The target is a group II intron maturase-specific domain-containing protein from Streptomyces, and the sequence here may be just one domain of it: MSKEALKRLSAEVRSWHLHTRADLSFVDLARWVNPRVAGWMQYYGRFRRSGLDPLLTRINAYLVRWIRKKYERLRAKRKAIAKMGEIAKRYPRMFAHWPWTVTLAW
The starting binder is an antibody Fv, with heavy chain HC and light chain LC, each numbered straight through from its first residue: VH: EVQLEESGGGLVTPGGSLRLSCAASGYTFSSYDMSWVRQTPEKRLEWVAFINDDGGSTSYPDTVKGRFTISRDDAKNTLYLQMSSLQSEDTAMYYCTREYDDAMDYWGRGTTLTVSS VL: QAVVTQESALTTSPGETVTLTCRSSTGAVTDDNLPNWVQEKPDHLFTGLIGAKNKRLAGVPVRFSGSLIGGKAALTITGAQTEDEAIYFCALDIDGKDVFGGGTKLTVL

Predicted complex (target, then binder):
Amino acid sequence: MSKEALKRLSAEVRSWHLHTRADLSFVDLARWVNPRVAGWMQYYGRFRRSGLDPLLTRINAYLVRWIRKKYERLRAKRKAIAKMGEIAKRYPRMFAHWPWTVTLAW
Amino acid sequence: EVQLEESGGGLVTPGGSLRLSCAASGYTFSSYDMSWVRQTPEKRLEWVAFINDDGGSTSYPDTVKGRFTISRDDAKNTLYLQMSSLQSEDTAMYYCTREYDDAMDYWGRGTTLTVSS
Amino acid sequence: QAVVTQESALTTSPGETVTLTCRSSTGAVTDDNLPNWVQEKPDHLFTGLIGAKNKRLAGVPVRFSGSLIGGKAALTITGAQTEDEAIYFCALDIDGKDVFGGGTKLTVL
């Protein structure tokens, strides 16, 4: 994956403003994110998954910020990260990128 | 009045295992998330484990994931860190910390782990 | 990859105001980086000082304050005292990871 492609996809992820969409459910976020990210995983990640690690980590960071903004009792970062890890263990395919090593790094 | 006291540190050879304990007093232990933080011989701090107040959710950095397990026994007011597959890079002073809203407000005195061949 | 940088040492005098800074290699520090500050005194005595959104933790003297200045997190001690001689660590959240700075040794002469 080229440096230019990673920069472009990072800018697109930033433009989604996922963390501001507390009006949506987590399932609604996944339905919107998954087709886009699954396509990137197929095109850029077919033979070298690690090239996407910065991007997938960024997406997870936005999801954590979303959790913290939506749920008052999960506003603490480490508590929200731990909760997302619990959800990912229970529903490992809720987001298309969660089965890859990036979701296990948090 | 909050007090955290770590124990169980010692000398271990590479590949070995050790369990650290942290006795908590002076507050309602079951109401607080807890963490472990270590300080390397180079004086660098590193967070190594987190557990929420109900014990259901944990998290770890990549450097220790799969090798370290945090747990708690609220009936005994005790936090644990089970460490396995220890490496020389795990040599550090290990601190038990109380979490409060993105901060570690109270720390124990630490217990020393040395991994030496 | 991300590095958090602090001054290695600073010297001040009793009664003076001193500011310690905390910089991220990835960009300007904001509240989303959840800056926090910890004090280490001799014999491994660690105490939390400042939490996220510059909140002073319980029992911390009012002379300690946190802020964001010029794209850095800052710890200001207004009217430094001799007992403030210590090592001060900051920590930032960078893309979900906790990153500690190397610590600033503050000497109060």
């Amino acid at each position: 994956m080229s440096k230019e492609a990673l920069k472009r996809l990072s800018a697109e992820v930033r433009s989604w403003h996922l963390h501001t969409r507390a009006d949506l459910s987590f399932v609604d976020l996944a339905r919107w994110v998954n087709p886009r990210v699954a396509g990137w995983m197929q095109y850029y990640g077919r033979f070298r998954r690690s090239g996407l690690d910065p991007l997938l980590t960024r997406i997870n960071a936005y999801l954590v910020r979303w959790i913290r903004k939506k749920y008052e009792r999960l506003r603490a970062k480490r508590k929200a990260i731990a909760k997302m890890g619990e959800i990912a263990k229970r529903y490992p395919r809720m987001f298309a990128h969660w089965p890859w090593t990036v979701t296990l790094a948090w | 009045e909050v007090q955290l006291e770590e124990s169980g540190g010692g000398l271990v050879t590479p590949g070995g295992s050790l369990r650290l304990s942290c006795a908590a007093s002076g507050y309602t232990f079951s109401s607080y998330d807890m963490s472990w933080v270590r300080q390397t011989p180079e004086k660098r701090l590193e967070w190594v484990a987190f557990i929420n107040d109900d014990g259901g959710s944990t998290s770890y950095p990549d450097t220790v994931k799969g090798r370290f397990t945090i747990s708690r026994d609220d009936a005994k007011n005790t936090l644990y860190l089970q460490m396995s597959s220890l490496q020389s890079e795990d040599t550090a002073m290990y601190y038990c910390t109380r979490e409060y809203d993105d901060a570690m407000d109270y720390w124990g005195r630490g217990t020393t782990l040395t991994v030496s061949s | 990859q991300a590095v958090v940088t602090q001054e290695s040492a600073l010297t001040t005098s009793p009664g003076e105001t001193v500011t310690l800074t905390c910089r991220s290699s990835t960009g300007a520090v904001t509240d989303d980086n959840l800056p926090n500050w910890v004090q280490e005194k001799p014999d491994h005595l660690f105490t939390g000082l400042i939490g996220a959104k510059n909140k002073r933790l319980a029992g911390v003297p009012v002379r300690f304050s946190g802020s964001l200045i010029g794209g850095k997190a800052a710890l200001t001690i207004t009217g430094a005292q001799t007992e403030d001689e210590a090592i001060y660590f900051c920590a930032l959240d960078i893309d979900g990871k906790d990153v500690f700075g190397g610590g600033t040794k503050l000497t109060v002469l």

Every structure and every verdict that follows is computed, read from a score on a modelled interface, and none of it has been measured.

Take the first candidate, HC D102E, in the third heavy-chain loop, CDR-H3. Does it help, hurt, or do nothing? It hurts: predicted binding is worse, and the starting design remains the baseline. In that baseline, HC D102 forms a salt bridge with target R68, lies against A76 and K77, and hydrogen-bonds to the backbone of K77. Glutamate keeps the negative charge but is longer. The candidate's model is too uncertain to show where E102 goes, so the inference is modest: this crowded spot seems to suit the shorter acid.

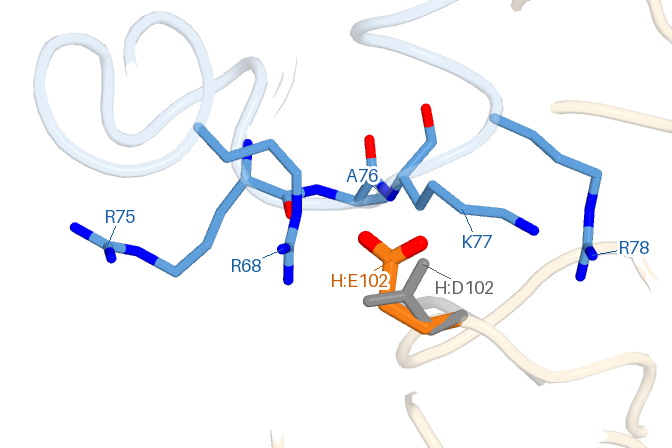
HC D102E laid onto the earlier design's pose, with the old side chain gray, the new one orange, and target residues R68, R75, A76, K77 and R78 blue. In every panel, a dashed line is a polar contact in that particular model; the discussion ignores those that don't recur across predictions.

Now two edits at once: HC F50E in CDR-H2 and LC D93Y in CDR-L3. Keep or toss? Toss; predicted binding is far worse, and the baseline stays. HC F50 rests its ring against target R78, K79 and A82, while LC D93 pairs its charge with K77. The new contacts can't be read with confidence. One edit gives up an aromatic surface and the other a negative charge facing a lysine. Either loss could plausibly matter, and this candidate can't tell us which does.

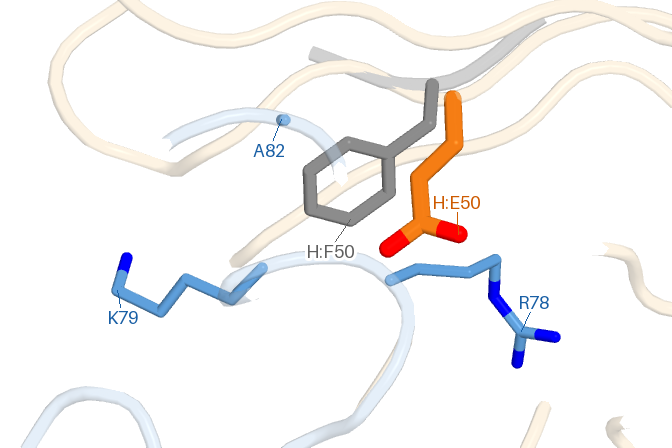
HC F50E laid onto the earlier design's pose, near target R78, K79 and A82.

Stay in CDR-L3 and try LC G96S with LC K97L. Does the pair leave binding intact? Yes, and the prediction improves, so both edits carry forward into a new baseline. Neither residue does much directly: G96 sat lightly near target K77 and I81, and S96 finds no lasting contact, while L97 only grazes K77, R78 and I81. The whole pose shifts, however. HC S59 gains a hydrogen bond to the backbone of R78, and LC L34 now lies against R75 and A76. In exchange, the salt bridges from HC D53 to K79 and from HC D102 to R68 disappear. A likely contributor is that K97L removes a positive charge from beside a lysine, though the two edits aren't separated.

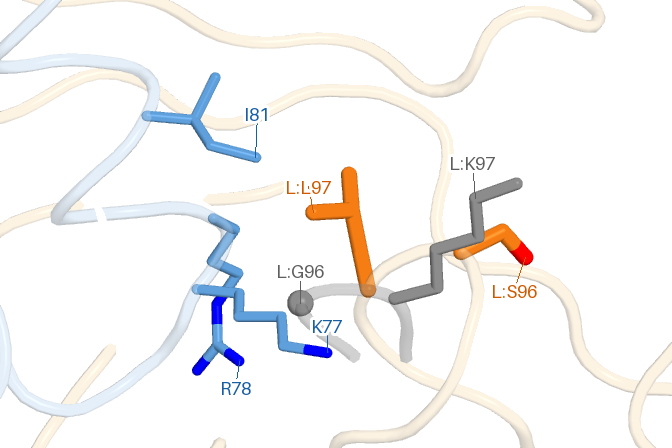
LC G96S and K97L, with the old binder laid onto the new pose, near target K77, R78 and I81.

What about HC D33Y in CDR-H1 together with LC L34E in CDR-L1? Rate the pair: helps, hurts, or neutral? It hurts, and badly, by prediction; the baseline is unchanged. HC D33 had a salt bridge with target K79, and LC L34 had its greasy side chain against R75 and A76. No reliable new contacts emerge for either. L34E puts a charge where a nonpolar side chain was resting beside an alanine, which may be costly, but so far the pair can only be judged as a pair.

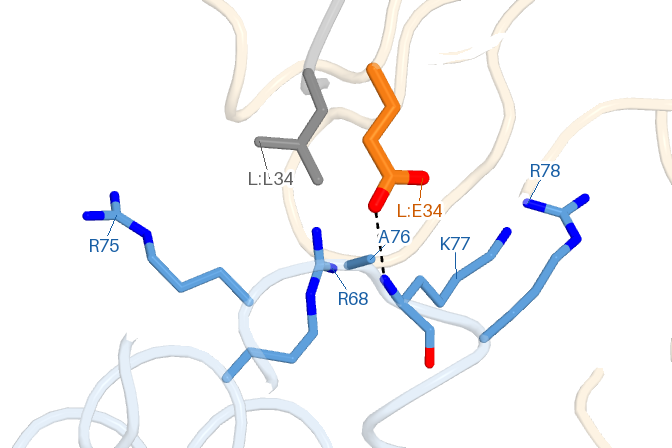
LC L34E near target R68, R75, A76, K77 and R78.

So test HC D33Y by itself, on that same baseline. Keep or toss? Keep; predicted binding improves, and Y33 joins the baseline. The salt bridge to target K79 is gone, but the tyrosine ring lies against R73, L74 and K79. Nearby, the backbone of HC S31 gains a hydrogen bond to R73, and HC D53 gains a salt bridge to the same arginine. Some contacts are lost, including the one between HC F50 and R78. An aromatic ring can rest on the long side chains of arginine and lysine, which probably helps here. Notice what the comparison isolates: with Y33 in place, adding LC L34E turns a predicted gain into a large predicted loss.

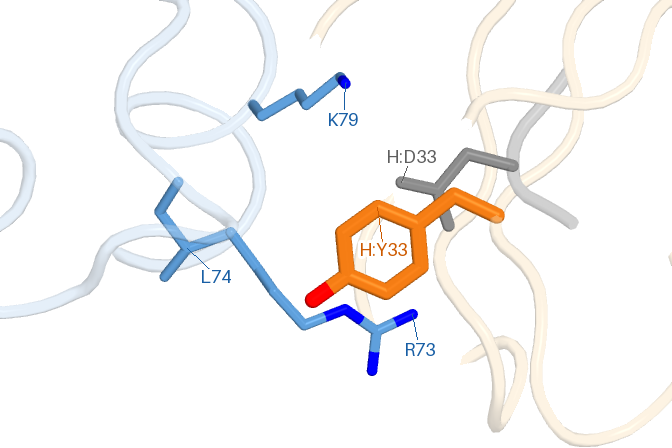
HC D33Y near target R73, L74 and K79.

Next, HC S57N in CDR-H2 arrives with LC L34E. Does this leave binding intact? No, the model has it far worse, and the baseline holds. HC S57 sits against target A82 and hydrogen-bonds to E86; LC L34 still covers R75 and A76. The new positions can't be read reliably. L34E already looked damaging beside Y33, so it is a fair suspect, and the share owed to S57N stays unknown.

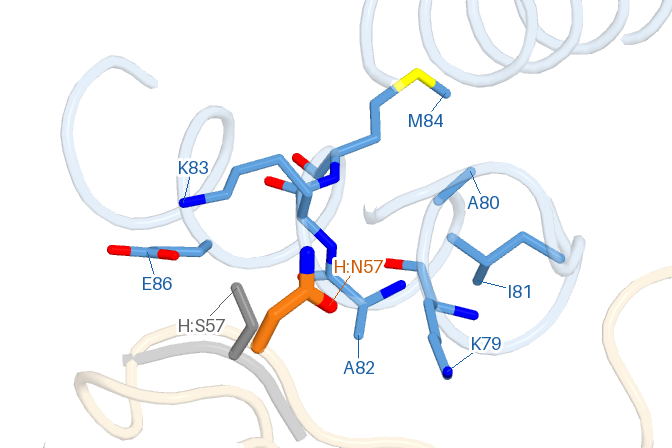
HC S57N laid onto the earlier design's pose, near target K79, A80, I81, A82, K83, M84 and E86.

Try HC S57N again, this time with its neighbor in CDR-H2, HC N52D. Helps, hurts, or neutral? Hurts, again by a large predicted margin, so the baseline stands. N52 makes only light contact with target K83 and E86, while S57 has its contact with A82 and its hydrogen bond to E86. The candidate's contacts are uncertain. N52D may bring a negative charge too close to E86, but S57N could be just as responsible.

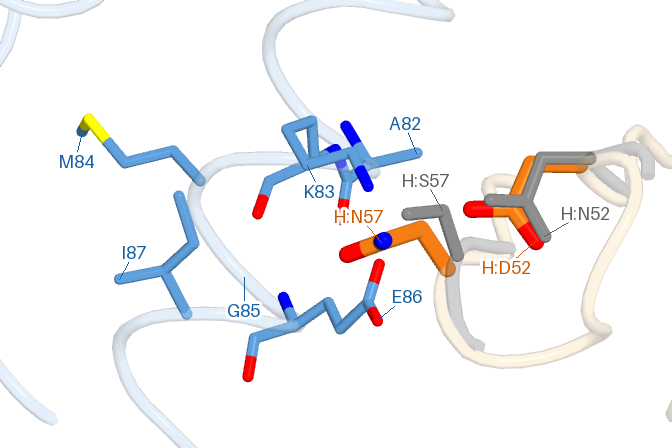
HC S57N and N52D laid onto the earlier design's pose, near target A82, K83, M84, G85, E86 and I87.

Consider two small edits: HC S59A in CDR-H2 and LC S96T in CDR-L3. Keep or toss? Keep; predicted binding is better, and both edits enter the baseline. Would the contacts have told you so? Hardly. S59 gives up its hydrogen bond to the backbone of target R78, and A59 only brushes R78 and A82. T96 trades a contact with K77 for light ones with R78 and I81. Even HC F50 loses its touch on A82. The listed contacts don't explain the gain, and the edits aren't separated.

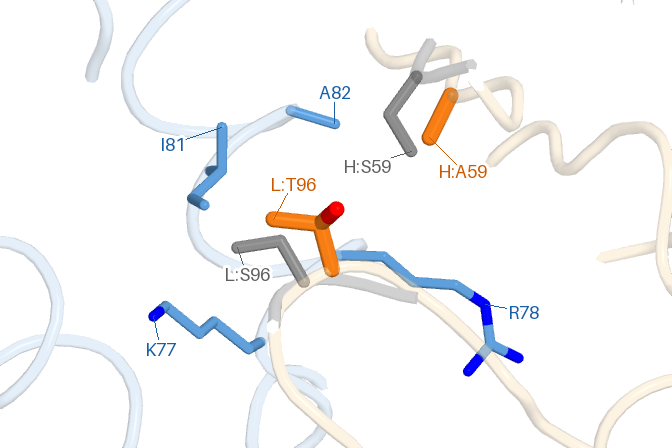
HC S59A and LC S96T near target K77, R78, I81 and A82.

Now a single edit, LC D93P in CDR-L3. Does it leave binding intact? No, it is predicted to impair binding severely, and the baseline remains. In the current pose D93 has a salt bridge with target R68, touches A76, and hydrogen-bonds to the backbone of K77. Proline's side chain has no charge and can't form that hydrogen bond, which is probably reason enough, although the new pose itself is uncertain.

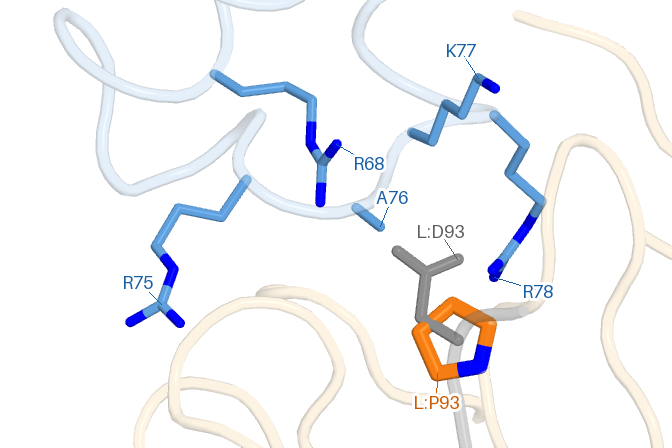
LC D93P near target R68, R75, A76, K77 and R78.

If one aromatic ring works at HC 33, would a larger one? The candidate is HC Y33W with LC D95L, in CDR-L3. Rate it: helps, hurts, or neutral? Hurts, with predicted binding far worse; the baseline doesn't move. W33 still covers target R73 and K79 and adds L74, and L95 offers a backbone hydrogen bond to K77. Yet the S31 backbone hydrogen bond and the D53 salt bridge, both to R73, are lost on HC. D95L also removes a negative charge near K77, a possible cost, but the two edits can't be told apart.

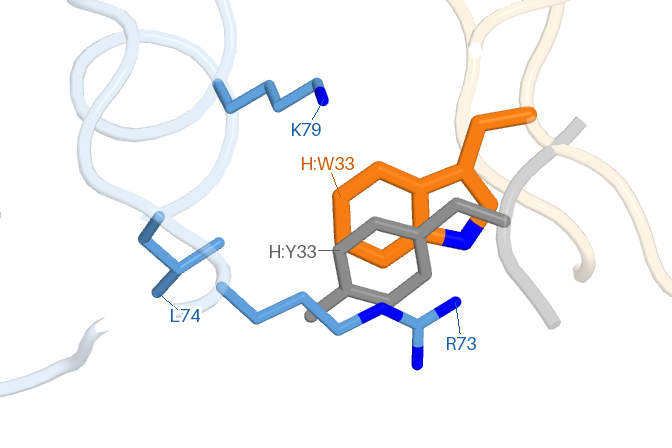
HC Y33W near target R73, L74 and K79.

Go the other way and drop only the tyrosine's hydroxyl: HC Y33F, paired with HC S57R. Keep or toss? Toss; predicted binding is far worse, and the baseline stays. Y33 was lying against target R73 and K79, and S57 was touching A82 and hydrogen-bonding to E86. The new contacts are unresolved. Arginine's charge ought to suit E86, so its much greater size is the likelier problem at 57, but Y33F may share the blame.

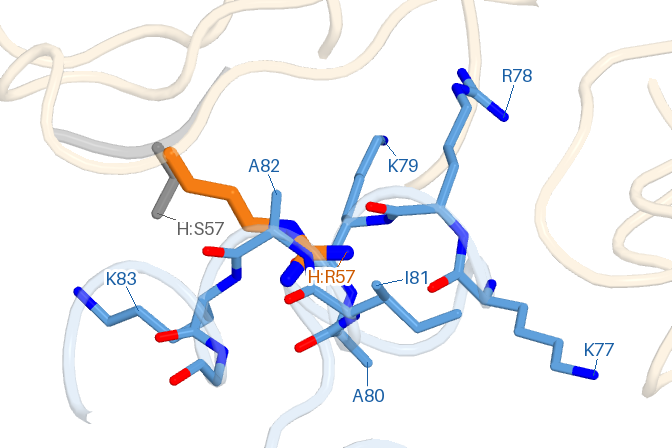
HC S57R laid onto the earlier design's pose, near target K77, R78, K79, A80, I81, A82, K83 and M84.

Here is a tempting one: HC D54V in CDR-H2. Does it leave binding intact? No, the prediction is worse, though not drastically, and D54 stays in the baseline. The temptation is that D54 sits near target E86, negative beside negative, so removing it should bring relief. V54 makes no lasting contact, and the contacts don't explain the loss. Perhaps an acid is still useful against a surface this rich in lysine and arginine.

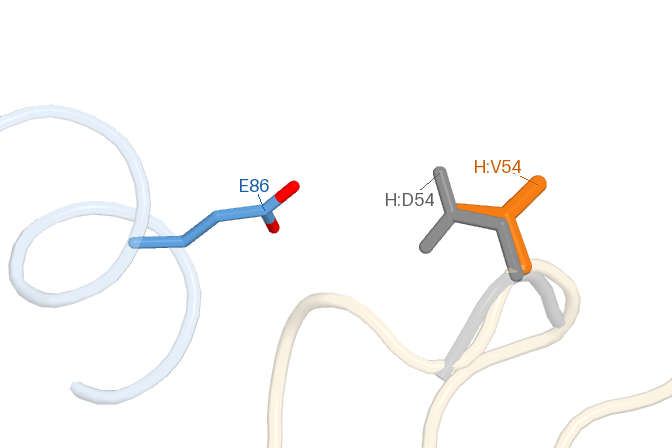
HC D54V near target E86.

Return to the tyrosine with HC Y33H, joined by HC F50Y. Helps, hurts, or neutral? Hurts, by a large predicted margin, leaving the baseline as it was. H33 merely grazes target K79 and loses R73, and the S31 backbone hydrogen bond to R73 goes too. Y50, by contrast, touches R78, K79 and A82, more than F50 did. The smaller, more polar histidine ring looks like the weaker replacement, but that is inference from a paired edit.

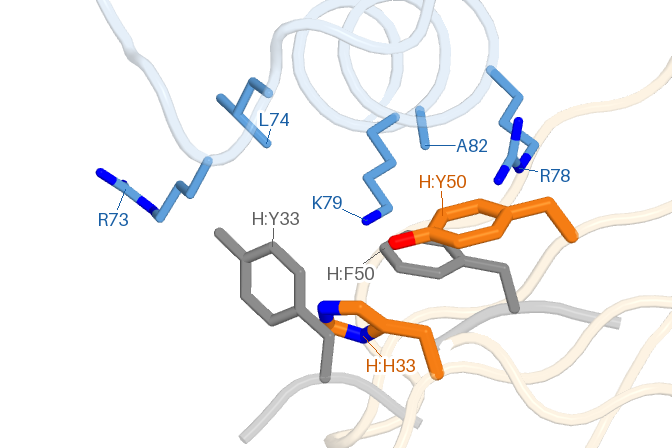
HC Y33H and F50Y near target R73, L74, R78, K79 and A82.

What if LC L34E comes with LC K53D, in CDR-L2? Keep or toss? Toss; the model again predicts far worse binding, and the baseline is kept. K53 sits near target R75, positive beside positive, so an acid there sounds sensible. Any such benefit doesn't rescue the pair. L34E again replaces the nonpolar side chain resting on R75 and A76, and is the likelier culprit given its earlier record. K53D remains untested alone.

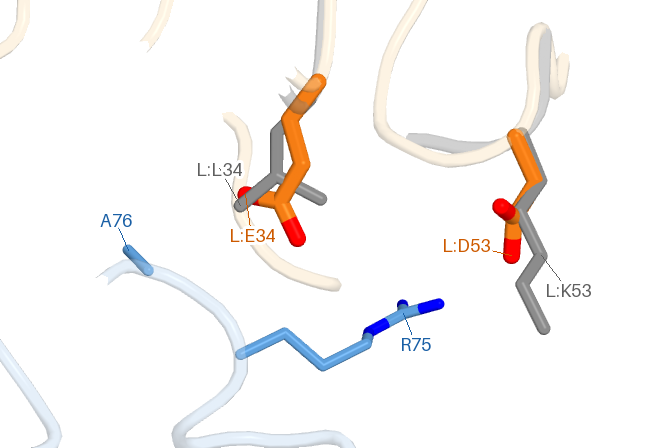
LC L34E and K53D laid onto the earlier design's pose, near target R75 and A76.

Then HC M104N, in CDR-H3. Does it leave binding intact? Yes, essentially untouched by prediction, and the baseline keeps its methionine. M104 only skims target R78, and N104 has no lasting contact at all. A side chain doing so little probably has little to lose.

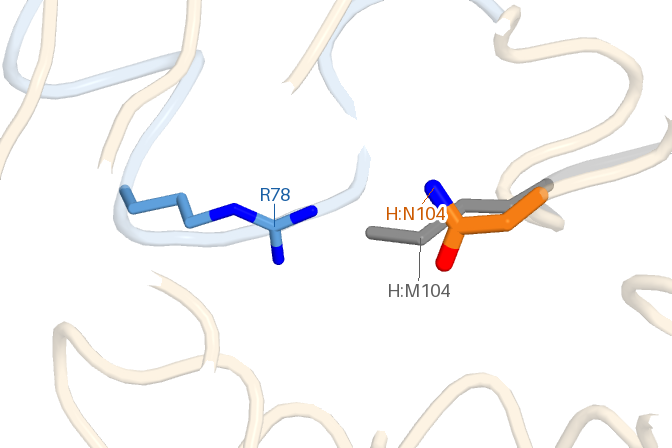
HC M104N near target R78.

Finally, HC Y33S with HC S57D. Rate them: helps, hurts, or neutral? Hurts, with predicted binding far worse, so the baseline stands. Y33S gives up the ring that lies on target R73 and K79, and S57D may set a negative charge against E86, where serine had a hydrogen bond. The new pose is uncertain, and the shares can't be divided.

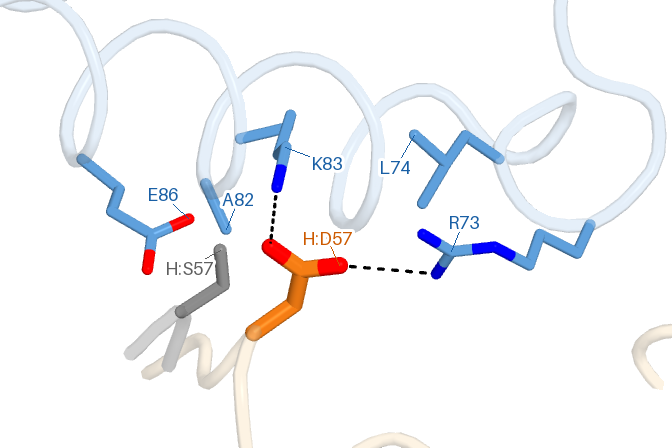
HC S57D near target R73, L74, A82, K83 and E86.

Where does that leave us? The overall best is the baseline that emerged from the S59A and S96T candidate. It carries HC D33Y and S59A with LC G96T and K97L, and is predicted to bind far better than the start: VH: EVQLEESGGGLVTPGGSLRLSCAASGYTFSSYYMSWVRQTPEKRLEWVAFINDDGGSTAYPDTVKGRFTISRDDAKNTLYLQMSSLQSEDTAMYYCTREYDDAMDYWGRGTTLTVSS VL: QAVVTQESALTTSPGETVTLTCRSSTGAVTDDNLPNWVQEKPDHLFTGLIGAKNKRLAGVPVRFSGSLIGGKAALTITGAQTEDEAIYFCALDIDTLDVFGGGTKLTVL

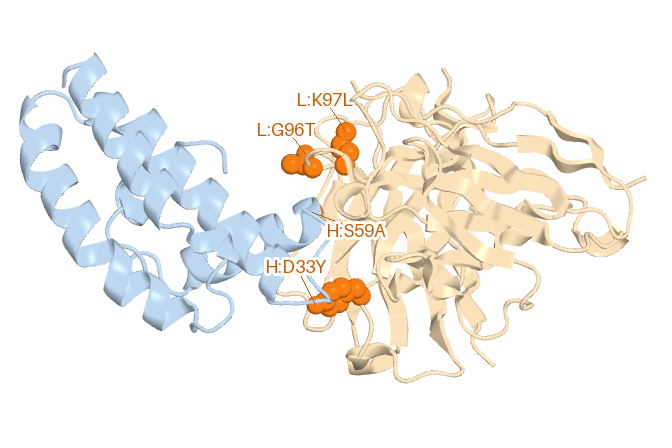
The whole final complex, target pale blue and binder pale orange, with the side chains that differ from the start as orange spheres.

So what does this target want from a binder, as far as the predictions go? Its contact surface is rich in arginine and lysine, and they favor acids placed to meet it. On LC, D93 reaches R68 and the backbone of K77, and D98 pairs with R78. On HC, D53 pairs with R73, E99 with R78 and K79, and D102 with R75 and K79. Length matters too, since glutamate at 102 is predicted worse, and charge alone doesn't settle everything, since D54 is favored despite its nearness to E86.

At HC 33 the predictions favor tyrosine over the original aspartate. Phenylalanine, tryptophan, histidine and serine all appear in far worse candidates, but always with a second edit, so none is condemned alone. HC F50 offers an aromatic surface to K79, and its replacements carry the same doubt. LC 34 wants a nonpolar side chain such as leucine against R75 and A76; glutamate there is the clearest thing to avoid.

HC 57 seems to want a small side chain that can hydrogen-bond, as serine does between A82 and E86. Asparagine, arginine and aspartate all coincide with large predicted losses, though never alone. At the edge of the site, LC 96 and 97 do well in the model as threonine and leucine, and HC 59 as alanine, for reasons the contacts only partly show. HC 104 looks free to vary.